Editing a Minibinder Against Glycine Cleavage System H Protein

The target is a bacterial glycine cleavage system H protein.

Target sequence: MSQVPEDLKYTRNHEWVRVEADGSVTVGITEHAQESLGDLVFVEPPEAGTQVQAEEACAVVESVKAASDVYAPISGEVTQGNEALADNPEAVNTDPYGDGWIMRIQPADTSEIDGLLDAAAYQELVADEG

Starting minibinder: SRLERELREAQRDLKAFRADPERFDPEAQDRKLRALREVADRIEDEELRLAFLAVSFAGRKVNYKLKKRKRARRAAQ

Modelled complex:
Amino acid sequence: MSQVPEDLKYTRNHEWVRVEADGSVTVGITEHAQESLGDLVFVEPPEAGTQVQAEEACAVVESVKAASDVYAPISGEVTQGNEALADNPEAVNTDPYGDGWIMRIQPADTSEIDGLLDAAAYQELVADEG
Amino acid sequence: SRLERELREAQRDLKAFRADPERFDPEAQDRKLRALREVADRIEDEELRLAFLAVSFAGRKVNYKLKKRKRARRAAQ
Repeated sequence: MSQVPEDLKYTRNHEWVRVEADGSVTVGITEHAQESLGDLVFVEPPEAGTQVQAEEACAVVESVKAASDVYAPISGEVTQGNEALADNPEAVNTDPYGDGWIMRIQPADTSEIDGLLDAAAYQELVADEG
Repeated sequence: SRLERELREAQRDLKAFRADPERFDPEAQDRKLRALREVADRIEDEELRLAFLAVSFAGRKVNYKLKKRKRARRAAQ
């Protein structure tokens, strides 16, 4: 089915989370989510410096088929939004776990990462929805 | 029809926004464009829905560039 990398964490809203060596996190939407949306025509990542709370809508992805908010998986400060997506939103479709990243967050509370889904739990969530 | 009048109004608004984006409040434009997308999503007629979406996406792109310019000016100060 859809690719679910084993080394990432996930949310119930179909975001993926990579914990970086410096303790920041990189966030995007899963392969499953981009398949459901179809070809993206607009992505608005959050501004650097934005303070977010876990579960807060902070970015937008849009296709002709649908519009969806992207939710912060954890609380913290957005350190970078992926500005390349303004000109190349299709990167989310073609490389969701790589060039399709949407934002980076410096966590306010790293314990929130422990509450995220692992790959197996996310695979179960997708299977139950399908 | 009512939707056709709404579309023409949205098209006029987009034209004004494109002509002089700096006159507009980007947060107000965000709310307006989100509302426009919500209208578009409820339209059954594909041709009319796509016309509304075209206005919405064009407005979103103008507004993003406006926000980006404002961000760049703040960073330069």

The structures and binding effects described here may be plausible, but all are computed rather than measured.

The first mutant, Leu53Val + Arg60Ile, has a strongly negative predicted effect. Both positions lie in the binder's third helix. In the parent sequence, Leu53 rests against the target's Val64, while Arg60 lies against the target's Phe42 and forms a salt bridge with its Glu62. Valine has a shorter reach than leucine, and isoleucine has no charge. The mutant cannot be placed reliably on the target, and either edit could be responsible.

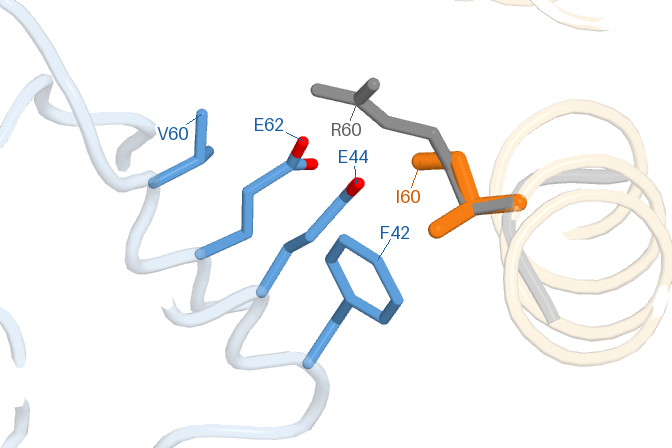
Arg60Ile laid onto the parent's pose near target Phe42, Glu44, Val60 and Glu62, with the old side chain gray, the new one orange and target residues blue. In every panel, a dashed line is a polar contact in that particular model; the discussion ignores those that don't recur across predictions.

Tyr64Asn is disfavored by the calculation. The binder's Tyr64, one turn beyond Arg60, spreads its ring over the target's Glu44, Pro45 and Ala86. A small, polar asparagine probably cannot cover this surface, although the mutant's position is too uncertain to assign new contacts.

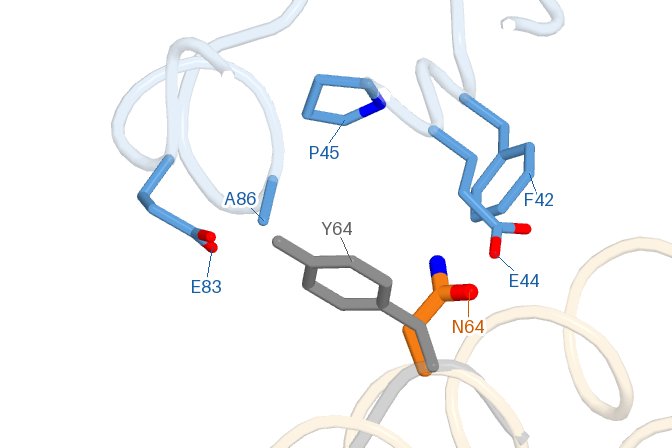
Tyr64Asn laid onto the parent's pose near target Phe42, Glu44, Pro45, Glu83 and Ala86.

For Arg37Met, the predicted effect is negative. From the binder's second helix, Arg37 forms a salt bridge with the target's Glu62, donates a hydrogen bond to the backbone of its Ser63, and touches its Ala66 and Ala67. Methionine is also long and flexible, but offers neither the charge nor the hydrogen bond donors. No dependable binding arrangement emerges, suggesting that the polar tip of arginine matters here.

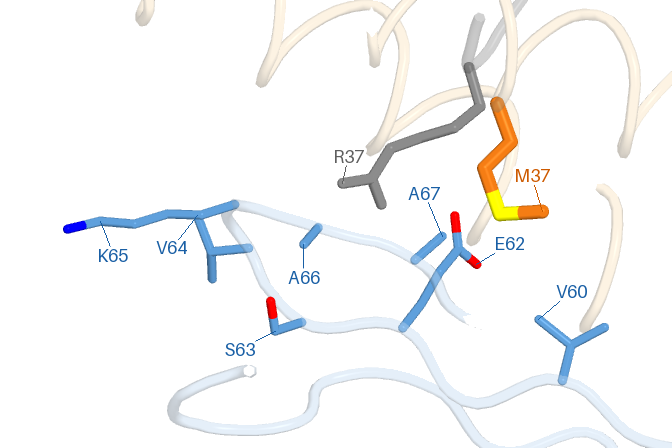
Arg37Met with target Val60 and the stretch from Glu62 to Ala67.

The calculation disfavors Lys67Glu. In the parent sequence, this third-helix lysine pairs with the target's Glu44. The mutant has no well-defined placement, plausibly because reversing the charge turns attraction into repulsion.

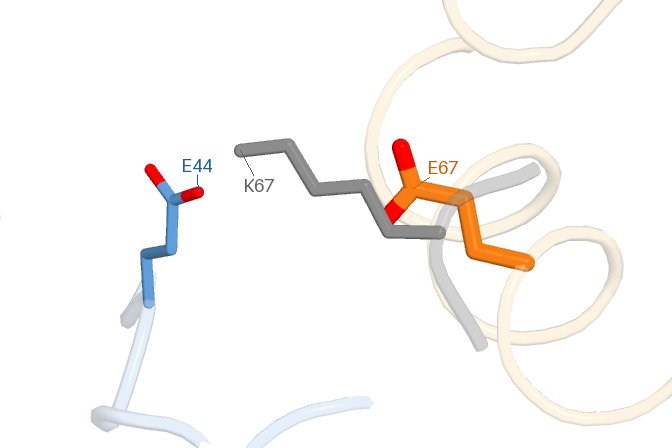
Lys67Glu with target Glu44.

Arg60His has a negative predicted effect. Histidine is shorter than arginine and mostly uncharged at neutral pH, so it is a poor candidate for lying along the target's Phe42 while also pairing with its Glu62. The modelled complex is uncertain, but this single edit shows that the binder is sensitive at position 60 even with Leu53 intact.

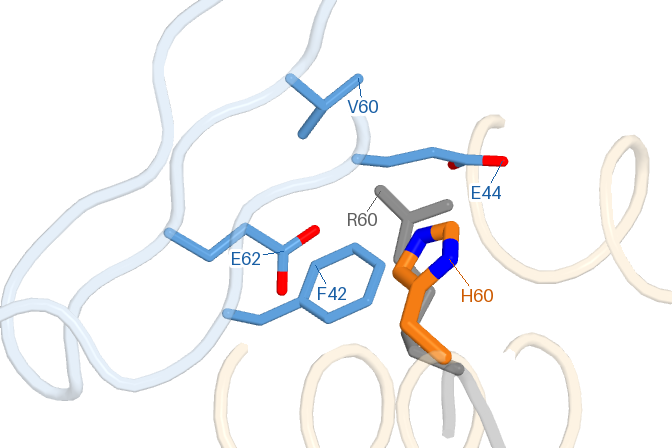
Arg60His with target Phe42, Glu44, Val60 and Glu62.

Val62Leu is strongly favored by the calculation. Neither side chain at this third-helix position makes a lasting contact with the target, but the binder's nearby Tyr64 now also reaches the target's Phe42. Leucine suits a helix better than the beta-branched valine, and it may steady the helix or adjust its packing within the binder. The contacts alone do not account for so large a gain. This mutant becomes the parent sequence.

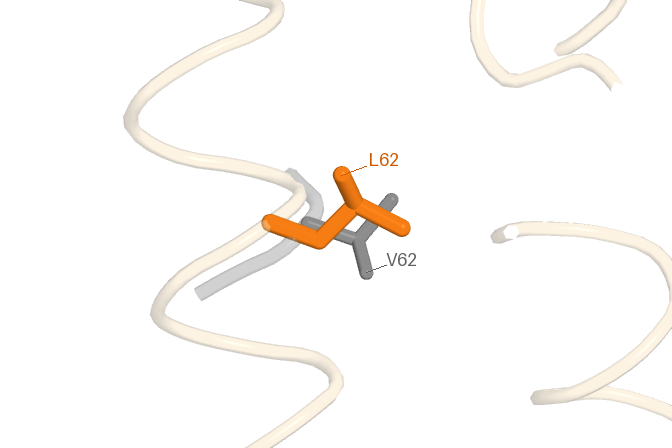
Val62Leu, with no target residue close enough to be drawn.

With Tyr64Glu, the predicted effect is strongly negative. The binder's tyrosine now covers the target's Phe42, Glu44, Pro45 and Ala86, whereas the mutant finds no reliable placement. Like asparagine, glutamate removes the broad ring, and it would also bring a negative charge toward the target's Glu44.

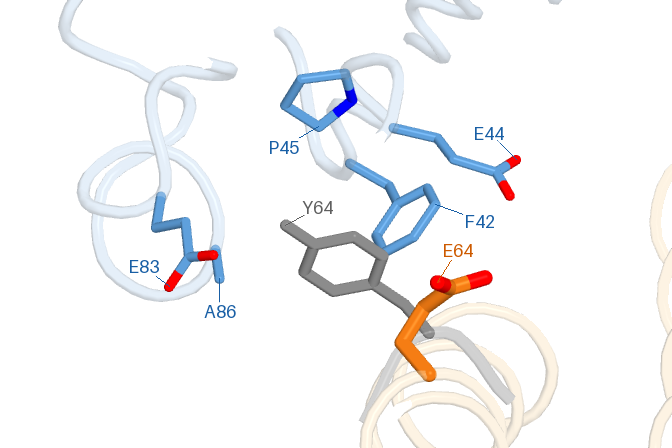
Tyr64Glu with target Phe42, Glu44, Pro45, Glu83 and Ala86.

Glu38Ala + Ser56His has a large positive predicted effect. Position 38, in the binder's second helix, has no persistent target contact before or after. Ser56, in the third helix, has none either, but the longer histidine leans against the target's Glu62 and hydrogen bonds to it. The binder's Phe57 also gains contact with the target's Phe42, and Arg60 adds a salt bridge to the target's Glu44. Histidine offers the more visible explanation, yet alanine could help by stabilizing its helix or removing negative charge near an acidic target, so the credit cannot be divided. Both edits join Leu62 in the parent sequence.

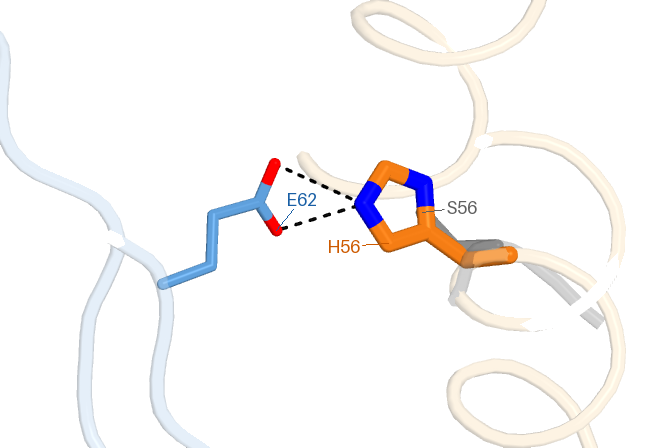
Ser56His with target Glu62.

Gln11Glu + His56Tyr is disfavored by the calculation. Position 11, in the binder's first helix, stays clear of the target. Tyrosine keeps both the packing and the hydrogen bond with the target's Glu62. Elsewhere, the binder's Phe57 gains the target's Ser63, Arg37 loses the target's Ala66, and Asp30 moves away from the like-charged target Glu44. These mixed changes give no clear explanation; the bulkier ring or the added negative charge could be at fault.

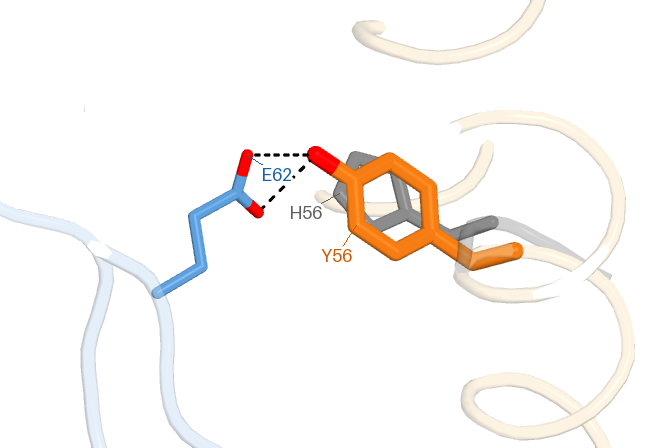
His56Tyr with target Glu62.

The predicted effect of Phe57Lys is strongly negative. The binder's Phe57 sits against the target's Val41, Phe42, Glu62 and Val64, a largely hydrophobic patch. Lysine might seem a good partner for the glutamate, but the mutant yields no trustworthy complex. A flexible, charged chain is probably a poor replacement for a flat, nonpolar ring on this surface.

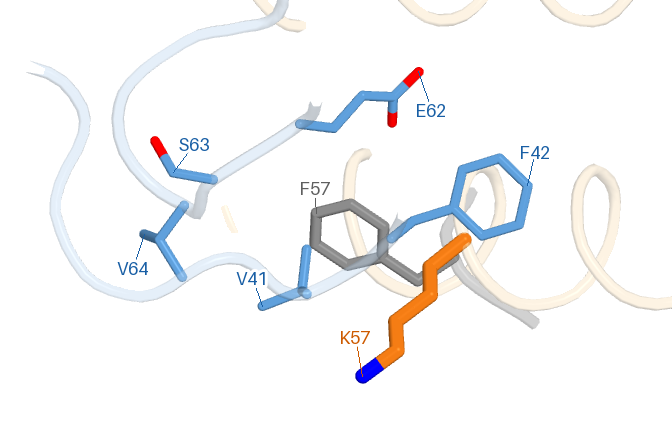
Phe57Lys with target Val41, Phe42, Glu62, Ser63 and Val64.

Glu6Leu + Arg34Lys is essentially neutral in the calculation. Position 6, in the binder's first helix, does not engage the target with either residue. Arg34, in the second helix, forms a salt bridge with the target's Asp69 in the starting design, but in the current parent sequence it only grazes that residue and the target's Val60. Lysine keeps the charge and gives up these marginal contacts at no apparent cost. Neither edit is retained.

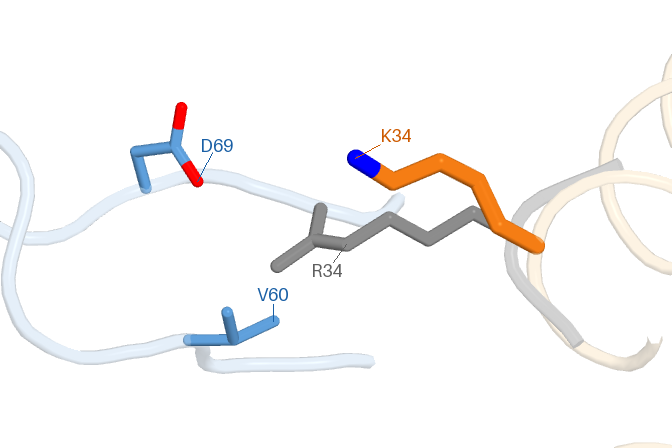
Arg34Lys with target Val60 and Asp69.

The calculation disfavors His56Ile. Isoleucine cannot hydrogen bond through its side chain and merely brushes the target's Glu62. Two contacts that arrived with histidine also disappear: binder Phe57 with target Phe42, and binder Arg60 with target Glu44. This suggests that histidine helps to position its neighbors as well as making a contact of its own.

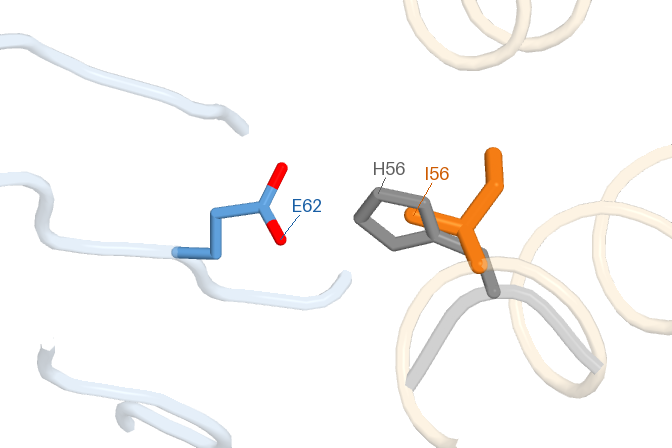
His56Ile with target Glu62.

Leu3Tyr leaves the prediction about where it was. Neither residue at this position near the start of the binder's first helix holds a contact with the target, so the ring has no evident partner. The parent sequence keeps leucine.

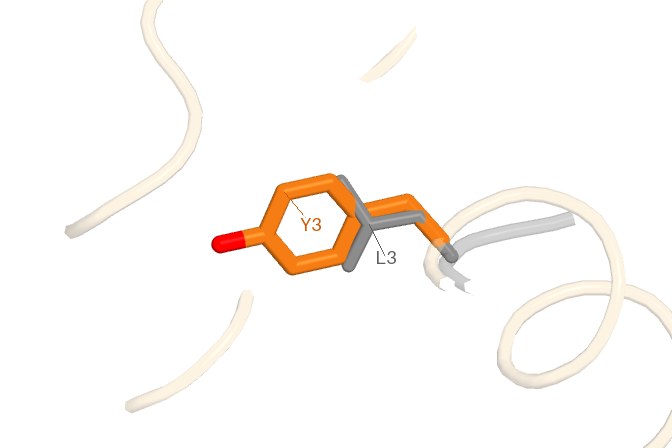
Leu3Tyr, with no target residue near enough to appear.

For Glu9Gln + Glu22Ser, the predicted effect is negligible. These binder positions, in the first helix and a loop respectively, remain outside the interface. Removing negative charge at such sites seems to do little, even against an acidic target, and the edits are not carried forward.

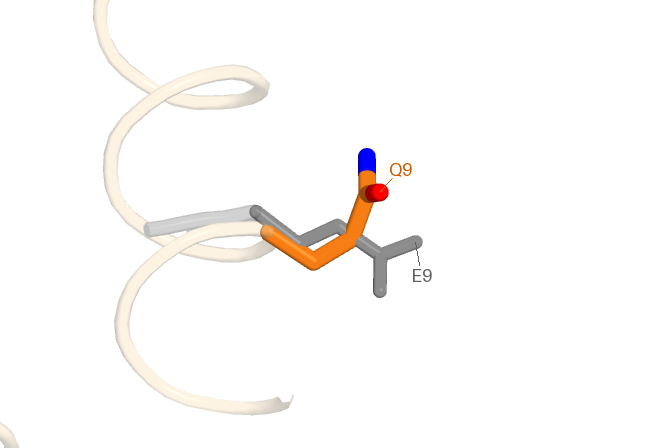
Glu9Gln, with no target residue within drawing range.

His56Lys is strongly disfavored by the calculation. Lysine still lies against the target's Glu62 and replaces the hydrogen bond with a salt bridge. The binder's Asp30 also leaves the like-charged target Glu44, but its Phe57 loses the target's Phe42. The contacts only partly explain such a large drop. The binder's Arg37 and Arg60 already pair with that same Glu62, so another positive charge may crowd the site, while a flexible chain may support Phe57 less well than the compact histidine ring.

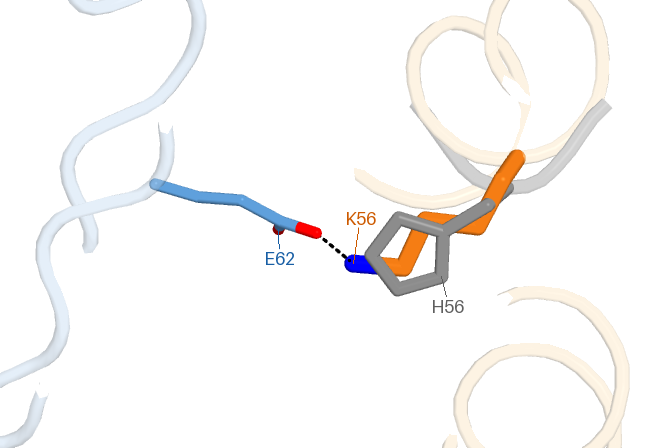
His56Lys with target Glu62.

Phe57Tyr + Lys67Asp gives a large negative predicted effect. The first edit adds a hydroxyl to the ring that covers the target's Val41, Phe42, Glu62 and Val64. The second puts an acid in place of the salt bridge partner of the target's Glu44. The mutant's placement is unresolved. Since Lys67Glu is disfavored on its own, aspartate is a likely contributor, and the tolerance for tyrosine at binder position 57 remains unknown.

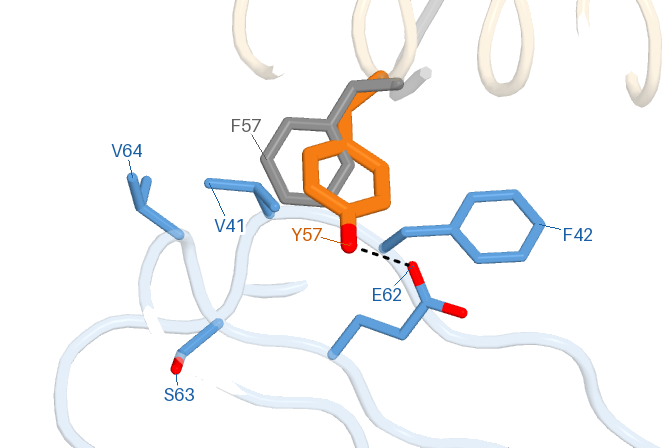
Phe57Tyr with target Val41, Phe42, Glu62, Ser63 and Val64.

For Arg60Glu + Tyr64Phe, the predicted effect is negative. Phenylalanine preserves the tyrosine's packing against the target's Phe42, Glu44, Pro45 and Ala86. The binder's new Glu60 still touches the target's Phe42, but it loses the salt bridges to the target's Glu44 and Glu62 and sits close to the latter's negative charge. Binder Arg37 also loses target Ala66, and binder Phe57 loses target Val64. Charge reversal is the likelier cause, consistent with the other replacements of Arg60, though neither edit is tested alone.

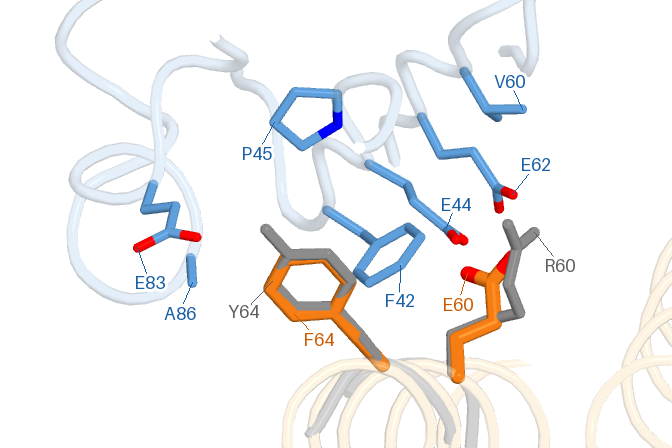
Arg60Glu + Tyr64Phe with target Phe42, Glu44, Pro45, Val60, Glu62, Glu83 and Ala86.

The best design overall is Glu38Ala + Ser56His + Val62Leu. The calculation favors it strongly over the starting minibinder and models its interface with confidence.

Final sequence: SRLERELREAQRDLKAFRADPERFDPEAQDRKLRALRAVADRIEDEELRLAFLAVHFAGRKLNYKLKKRKRARRAAQ

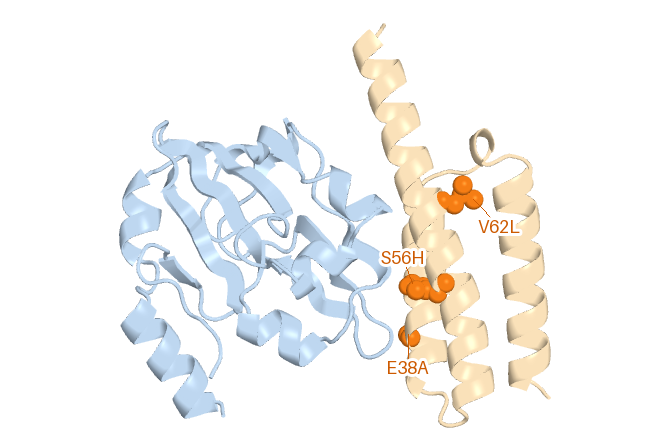
The whole final complex, with the target pale blue, the binder pale orange and the side chains that differ from the start as orange spheres.

Against this target, the predictions favor a helix that lays aromatic rings on exposed hydrophobic surface and meets the surrounding glutamates with basic residues. The binder's Phe57 covers the target's Val41, Phe42 and Val64, with Leu53 alongside, while Tyr64 supplies a ring for the target's Phe42, Pro45 and Ala86. The target's Glu62 is best served by arginines at binder positions 37 and 60 and a compact, hydrogen-bonding histidine at 56. Its Glu44 pairs with the binder's Arg60 and Lys67. In the final model, binder Lys61 also touches target Phe42, Lys68 pairs with target Glu83, and Arg71 pairs with target Glu47 and Glu83, though these positions are untested. Leucine is preferred to valine at binder position 62 despite making no steady target contact.

The predictions argue against acids at binder positions 60, 64 and 67, against trading the rings at 57 and 64 for polar or charged chains, and against giving up Arg37 or Arg60. They also favor positive charge only in particular places: lysine at 56 or 57 is strongly disfavored, even with the target's Glu62 close by.